Nanobody replacements against the gliding motility lipoprotein GldH

The target was GldH, a gliding motility lipoprotein from Bacteroidales, and the sequence used may be a single domain of it. The binding site lay mostly on β-strands, with a few neighboring loop residues.

Target sequence: MKIRSKVLLLFFFGGLMCSCAKNNYEPSVQWFKFNCRNTQKSFNIDFSLRVSATYKDETLPVMLEILSPSGIRYRDTLKIPVRQQGGDGLTTVVRSGVWRDILWHYRKNVSFPLTGRWLFTIYYLEPGTKEGKIKEFKLKVQ

Starting nanobody (VHH) sequence: QVQLVESGGGLVQVGGSLRLSCVVSGSDIRDSSIGWYRQAPGKRREMVADINPYGDTKYAGSVKGRFTISRDNAKKTSYLQMNNVKPEDTGVYYCRLLDFLVYWGQGTQVTVSS

Here is the predicted structure of the unmutated complex.
Amino acid sequence: MKIRSKVLLLFFFGGLMCSCAKNNYEPSVQWFKFNCRNTQKSFNIDFSLRVSATYKDETLPVMLEILSPSGIRYRDTLKIPVRQQGGDGLTTVVRSGVWRDILWHYRKNVSFPLTGRWLFTIYYLEPGTKEGKIKEFKLKVQ
Amino acid sequence: QVQLVESGGGLVQVGGSLRLSCVVSGSDIRDSSIGWYRQAPGKRREMVADINPYGDTKYAGSVKGRFTISRDNAKKTSYLQMNNVKPEDTGVYYCRLLDFLVYWGQGTQVTVSS
Repeated sequence: MKIRSKVLLLFFFGGLMCSCAKNNYEPSVQWFKFNCRNTQKSFNIDFSLRVSATYKDETLPVMLEILSPSGIRYRDTLKIPVRQQGGDGLTTVVRSGVWRDILWHYRKNVSFPLTGRWLFTIYYLEPGTKEGKIKEFKLKVQ
Repeated sequence: QVQLVESGGGLVQVGGSLRLSCVVSGSDIRDSSIGWYRQAPGKRREMVADINPYGDTKYAGSVKGRFTISRDNAKKTSYLQMNNVKPEDTGVYYCRLLDFLVYWGQGTQVTVSS
């Protein structure tokens, strides 16, 4: 039997991973890549999103995971302000009809200690109650 | 939300002293290195002093014996004591926190006048 490991693994993955519909079909995970070319350059890390005006909570709870080029993982539980503009100047909230447009400054004036690819992954902590109320979620490193 | 706020900068006469403070919010600094960097006009930002979590210090050769870095973890604060200042000490002084990312403050101006 000349089954190559890739073909056999694909078959077993297909069979074993059929219950993985949760991973690929859940809207609870978004990710963003950033390629750092200069460890001395400073950046801001900002979130932008659109939230339904009917969203009742003051914050949107998410978990941020950052994977460094060397494979080190950082996790931070965030409560993104989505209802009122904060007094600290870090949050802009603009009402647009049935939507609120949010700009949130997560980190200002940071640099990345390694060159290479940085992967940012967002997990919504309450995904079932947020479906259809959160749109256009973006993370920018600028 | 990690923020670094420097204070204590200003005008100081040659041979004088100045004390800079860096207050960190949004992070427990006990396991982080804190550093002071400076930038003169037209120059790259350069290390001045560093203090690791264990209290070990490191200084640029140009400031050794004149400057002292310290930290107070309970107050989440680092201090840079600048003694016997010289004209070449003029610049913007930045606090730096080395954690998973490198965090910078906005800087405080130090101007040494003759």

Residues are numbered sequentially along each chain, not by an antibody scheme. All structures and outcomes here were computed, so they are predictions of binding and not measurements.

In the starting complex, the nanobody's Phe100, in CDR3, rested on a largely hydrophobic target patch of Ile66, Ser68, Ile72, Tyr74 and Trp118. Beside it, Leu101 touched the target's Phe112 and Trp118. The nanobody then ran along a target strand, with backbone hydrogen bonds pairing Val102 with the target's Ser111 and framework Trp104 with the target's Asn109. Between them, Tyr103 lay against the target's Arg107 and Val110. Each variant was compared with the parent, meaning the best design up to that point.

The first variant, F100I with L101P, ranked lower than the starting design. It had no reliable pose, so its contacts were unknown. Isoleucine removed the ring that had covered the target's Ile66 patch, while proline shortened the side chain facing Phe112 and constrained the CDR3 backbone. Either could have been responsible.

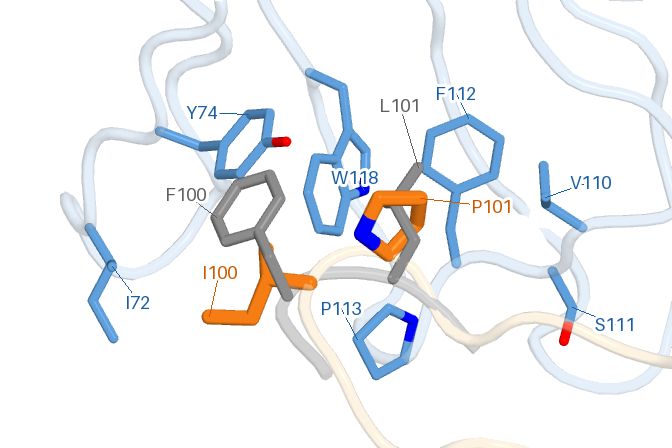
F100I and L101P laid onto the parent's pose near target Tyr74, Phe112 and Trp118, with old side chains gray, new ones orange and target residues blue. The close-ups each come from a single predicted structure, whose polar contacts are dashed; only those that persist from model to model count as bonds in the text.

D31T with F100L was predicted to impair binding. The model could not place this variant with confidence. Asp31, in CDR1, had made no steady contact, so suspicion fell on the loss of the flat Phe100 ring against the target's Tyr74 and Trp118, although the replacements were not tested separately.

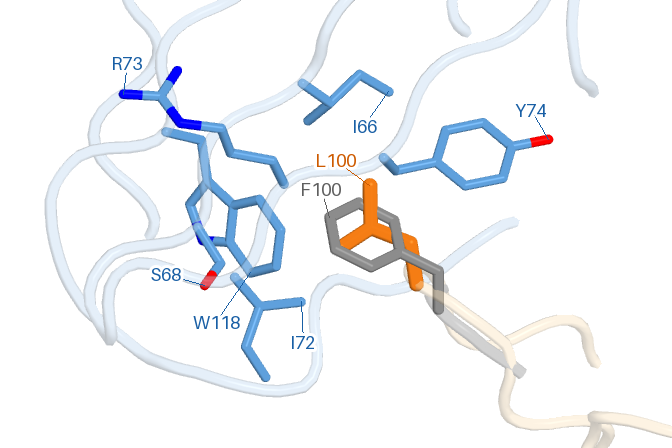
F100L with target Ile66, Ser68, Ile72, Tyr74 and Trp118.

For F100D with Y103M, the predicted effect was negative. Again no dependable pose emerged. Aspartate would bring a charge to a mostly nonpolar patch, where shedding its water is costly, and methionine lacked the hydroxyl with which Tyr103 could hydrogen-bond to the target's Arg107.

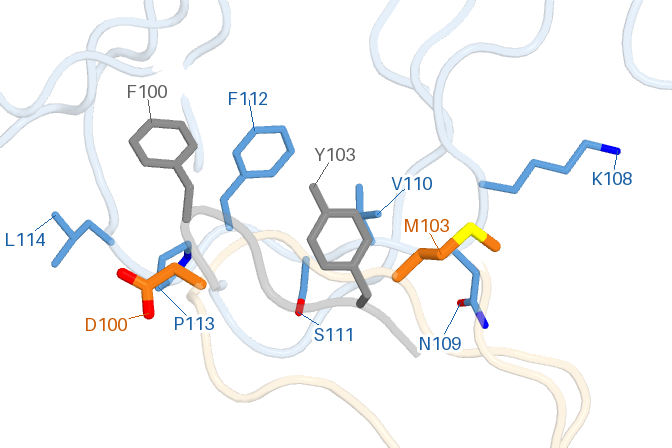
F100D and Y103M laid onto the parent's pose, with target Asn109, Val110, Ser111 and Phe112.

The L101N and Y103F variant was less likely to bind, by the model. Its position on the target was uncertain. Asparagine offered a polar amide where leucine had met the target's Phe112 and Trp118, a plausible mismatch, and phenylalanine kept the ring at position 103 without its hydroxyl. The cost could not be divided between them.

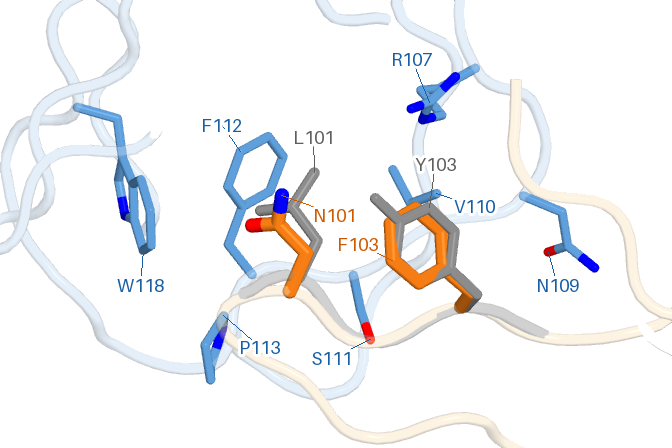
L101N and Y103F laid onto the parent's pose near target Arg107, Val110, Phe112 and Trp118.

V102S was predicted to improve binding. Serine kept the backbone pairing and contact with the target's Ser111 but gave up valine's contact with Pro113. The nanobody's Leu98 now touched that proline, and Leu101 gained the target's Val110. A smaller side chain may have let the neighboring leucines settle against the target. This variant became the parent.

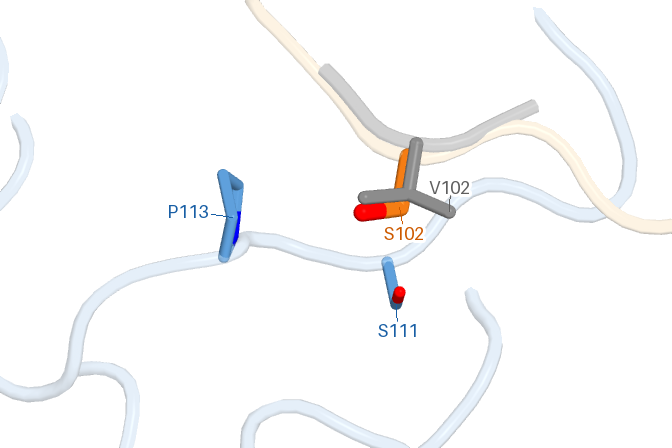
V102S beside target Ser111 and Pro113.

L101I ranked far lower than the new parent. Leucine had fitted among the target's Val110, Phe112 and Trp118, whereas the isoleucine variant found no convincing pose. The two residues are equal in size and both hydrophobic, which suggested a problem of shape: isoleucine branches right next to the backbone.

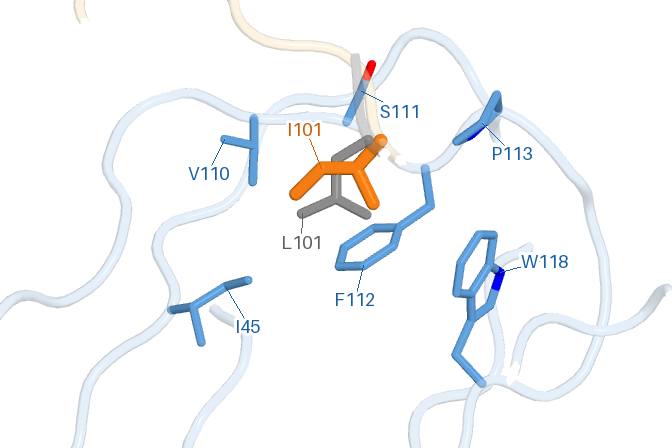
L101I with target Ile45, Val110, Phe112 and Trp118.

R30S combined with the reversion S102V had a strongly negative predicted effect. Position 30, in CDR1, made no steady contact in either form. Valine returned to the target's Pro113, and the Leu98 contact with Pro113 and the Leu101 contact with Val110 both disappeared. This mirrored the earlier change at 102, but the drop exceeded that gain, so R30S may have contributed in a way the contacts did not show.

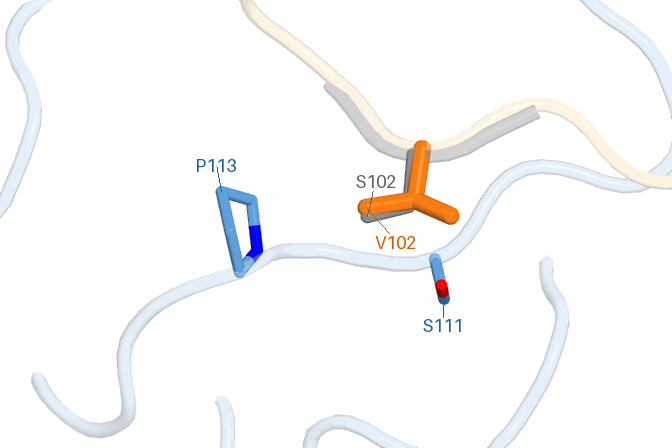
S102V beside target Ser111 and Pro113.

Y103Q was predicted to impair binding. Glutamine kept a hydrogen bond to the target's Arg107, still touched Val110 and added a bond to the Lys108 backbone. The nanobody's Asp99 also formed a salt bridge with Arg107. However, Phe100 picked up Arg107 while losing the target's Ser68 and Ile72, and Leu98 left Pro113. The new polar bonds apparently did not repay the disturbed hydrophobic packing.

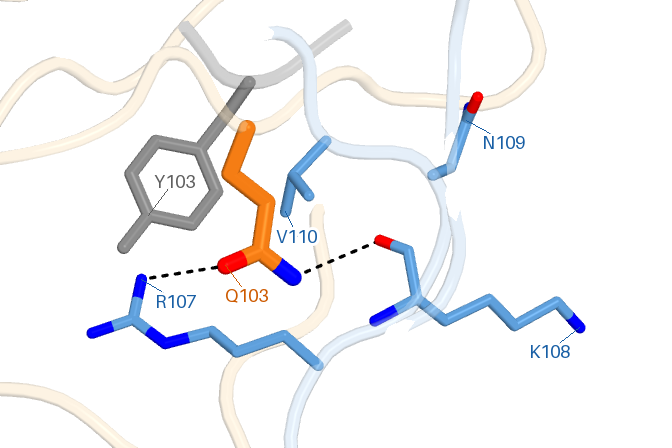
Y103Q with target Arg107, Lys108, Asn109 and Val110.

With L98I and L101I together, the variant was much less likely to bind, by the model. The parent's leucines had covered the target's Pro113 and the surface around Phe112, but the variant could not be placed reliably. L101I had produced a large drop alone, so little could be learned about L98I.

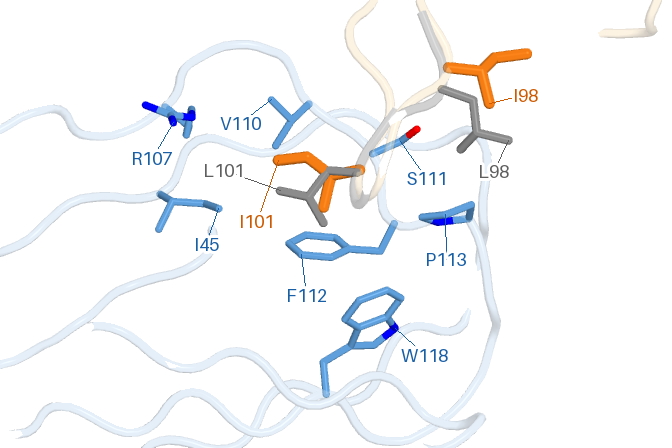
L98I and L101I with target Val110, Phe112, Pro113 and Trp118.

D28Y with S102T ranked lower. Asp28, in CDR1, had only grazed the target's Lys2, and tyrosine made no lasting contact. Threonine preserved the backbone pairing with the target's Ser111, but Leu101 lost Val110, as it had with valine at 102. The extra methyl group may have hindered the fit, though D28Y could not be excluded.

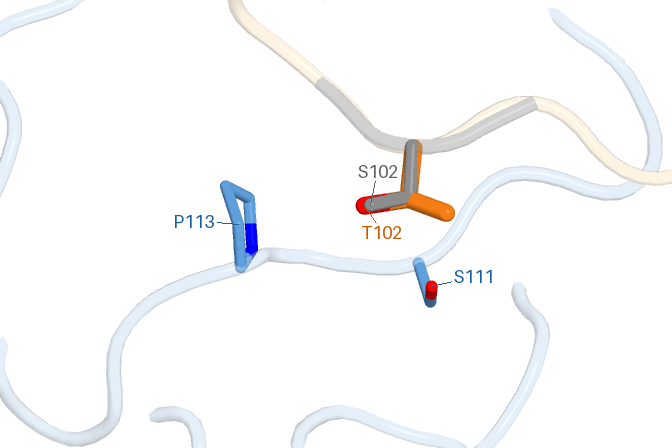
S102T beside target Ser111 and Pro113.

The predicted effect of L98M with S102F was negative. Methionine did not maintain leucine's contact with the target's Pro113. Phenylalanine took over that proline and kept the backbone pairing with Ser111, but no longer lay against the serine. The large ring may have displaced residue 98, or methionine may simply have fitted less well.

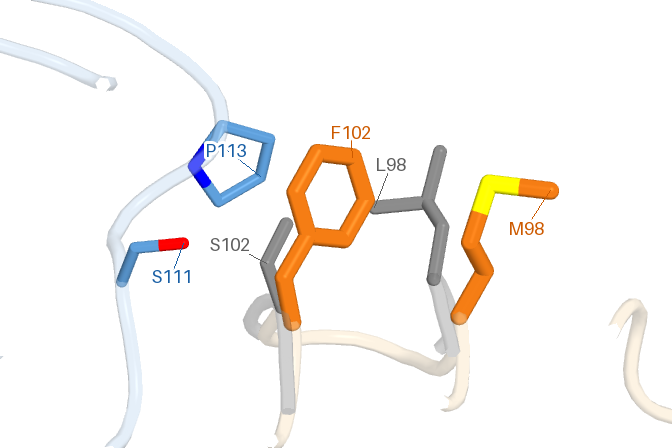
L98M and S102F near target Ser111 and Pro113.

D31E left predicted binding essentially unchanged. Aspartate had brushed the target's Met1 and the longer glutamate held no steady contact, as might be expected for a position outside the main interface. The nanobody's Tyr37 gained a contact with the target's Gln40 without evident benefit, and the parent was kept.

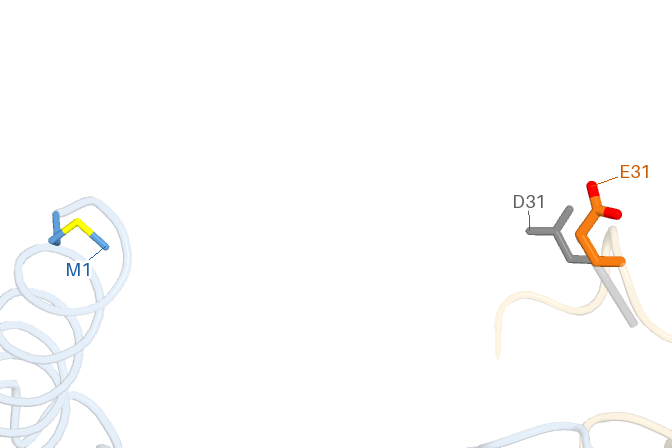
D31E with target Met1.

Y103W ranked higher. Tryptophan stayed on the target's Val110 but lost tyrosine's hydrogen bond and packing with Arg107. The nanobody's Gln1 moved against Arg107 and Lys108 and hydrogen-bonded to the Lys108 backbone. Meanwhile, Trp104 lost its backbone bonds to the target's Asn109, and Ser102 its packing on Ser111. The broader ring and the newly engaged N-terminus seemed to outweigh those losses. Y103W joined V102S in the parent.

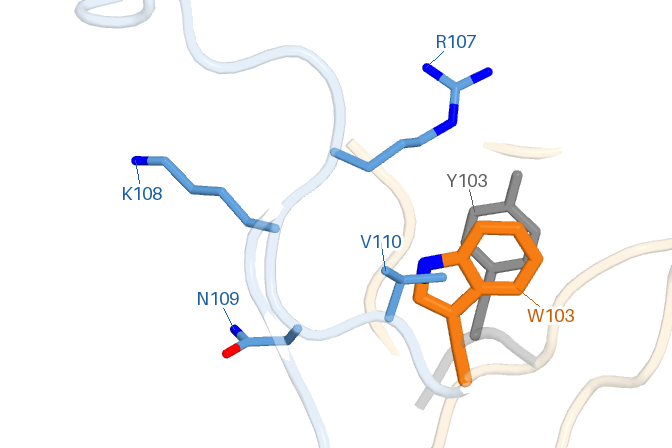
Y103W with target Arg107, Lys108, Asn109 and Val110.

Y54K with D99K was more likely to bind, by the model. Neither position 54 in CDR2 nor position 99 in CDR3 held a steady target contact before or after. Trp104 exchanged its hydrogen bond to the target's Ser111 for one to the Thr39 backbone. The pair made the nanobody more positive and might have altered its loop conformations, but the contacts did not clearly explain the gain or assign it to either lysine. Both were carried forward.

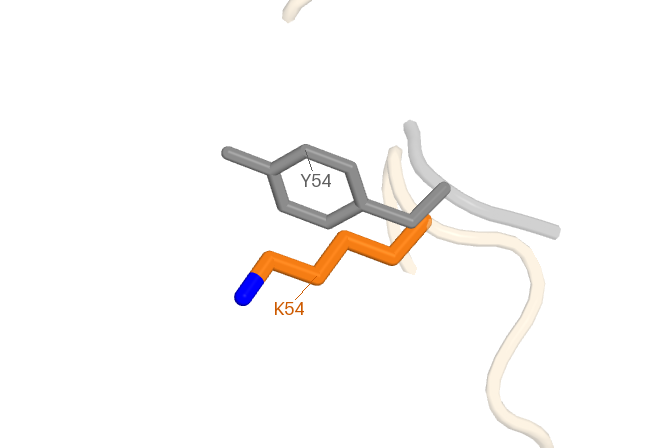
Y54K, with no target residue close enough to be drawn.

Reverting with W103Y was predicted to impair binding. Tyrosine recovered its hydrogen bond to the target's Arg107, and Trp104 paired with Asn109 again. In exchange, Gln1 lost the target's Lys108, and the backbone of framework Arg45 lost a hydrogen bond to the target's Gln40. The preference for tryptophan thus held in a second background, possibly because of the contacts it allowed elsewhere.

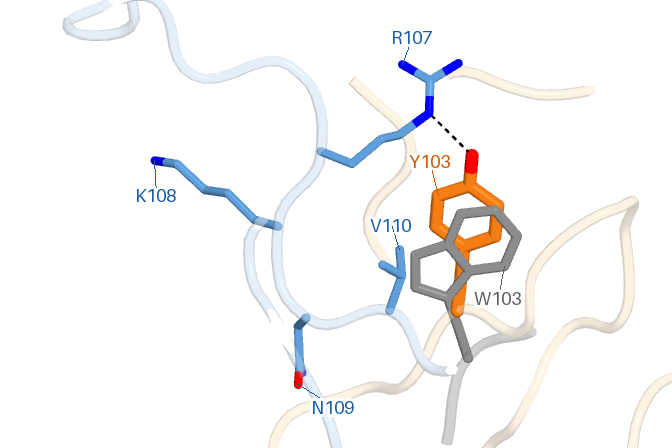
W103Y with target Arg107, Lys108, Asn109 and Val110.

F100M ranked below the parent. Methionine reached the same target residues as phenylalanine, namely Ile66, Ser68, Ile72, Tyr74 and Trp118, while Trp104 switched its hydrogen bond from the Thr39 backbone back to Ser111. A flexible chain probably covered this patch less effectively than a rigid aromatic ring, even with the same neighbors.

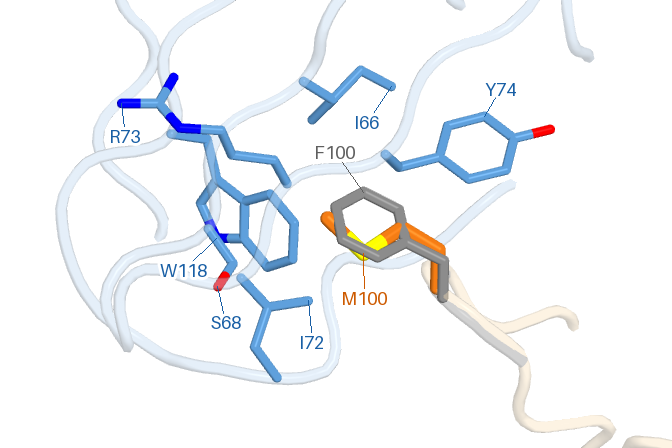
F100M with target Ile66, Ser68, Ile72, Tyr74 and Trp118.

L101F made no appreciable difference to predicted binding. Phenylalanine kept the target's Phe112 and traded Val110 and Trp118 for Ile45 and Ile66, apparently an even exchange of hydrophobic surface. Like leucine, and unlike isoleucine, it does not branch next to the backbone, which may be why it was accommodated. Leucine stayed in the parent.

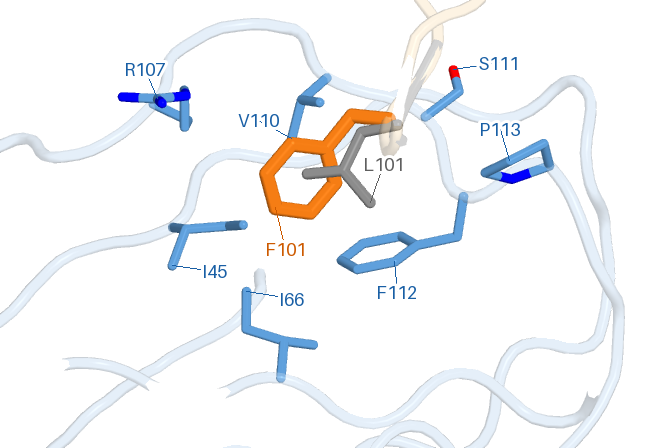
L101F with target Ile45, Ile66, Val110 and Phe112.

S102I with W103Y had a negative predicted effect. Isoleucine kept the backbone pairing with the target's Ser111 and touched Pro113, but lacked the hydroxyl with which Ser102 had bonded to the Ser111 backbone in this parent. Tyrosine again restored the Arg107 bond and the pairing of Trp104 with Asn109, while Gln1 lost Lys108 and Arg45 lost its bond to Gln40. W103Y had ranked lower alone, so the share of S102I was unclear.

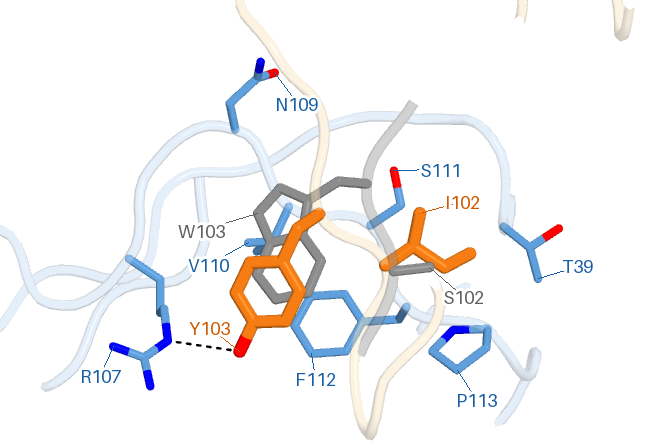
S102I and W103Y with target Arg107, Asn109, Val110, Ser111 and Pro113.

The best design overall carried Y54K, D99K, V102S and Y103W. It ranked far higher than the starting nanobody, and its interface was predicted with confidence.

Final nanobody sequence: QVQLVESGGGLVQVGGSLRLSCVVSGSDIRDSSIGWYRQAPGKRREMVADINPKGDTKYAGSVKGRFTISRDNAKKTSYLQMNNVKPEDTGVYYCRLLKFLSWWGQGTQVTVSS

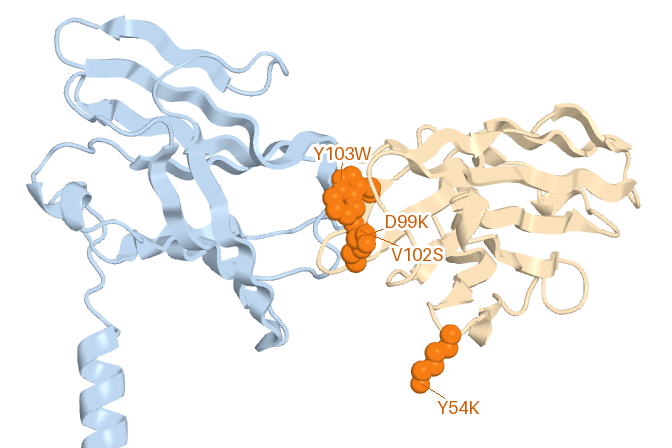
The final complex, with the target pale blue, the nanobody pale orange and the side chains that differ from the start as orange spheres.

Taken together, the predictions favored a CDR3 that laid hydrophobic side chains on the target's strands while pairing its backbone with Ser111. Position 100 did best with phenylalanine, covering the target's Ile66, Ser68, Ile72, Tyr74 and Trp118. Position 101 accepted leucine or phenylalanine against the target's Phe112. At 102, small, polar serine was preferred, with Leu98 covering the target's Pro113. At 103, tryptophan on the target's Val110 was favored over tyrosine, and tyrosine over glutamine. The framework supported the edges, with Gln1 on the target's Lys108, Arg45 on Gln40, and Trp104 on Thr39 and Gln40. Lysines at 54 and 99 were favored as a pair, for unclear reasons.

The predictions argued most sharply against isoleucine at 101. Every variant that replaced Phe100 or enlarged Ser102 also ranked lower, although most of these carried a second replacement. Extra hydrogen bonds and salt bridges around the target's Arg107 and Lys108 were not favored when they came at the expense of the hydrophobic fit of CDR3.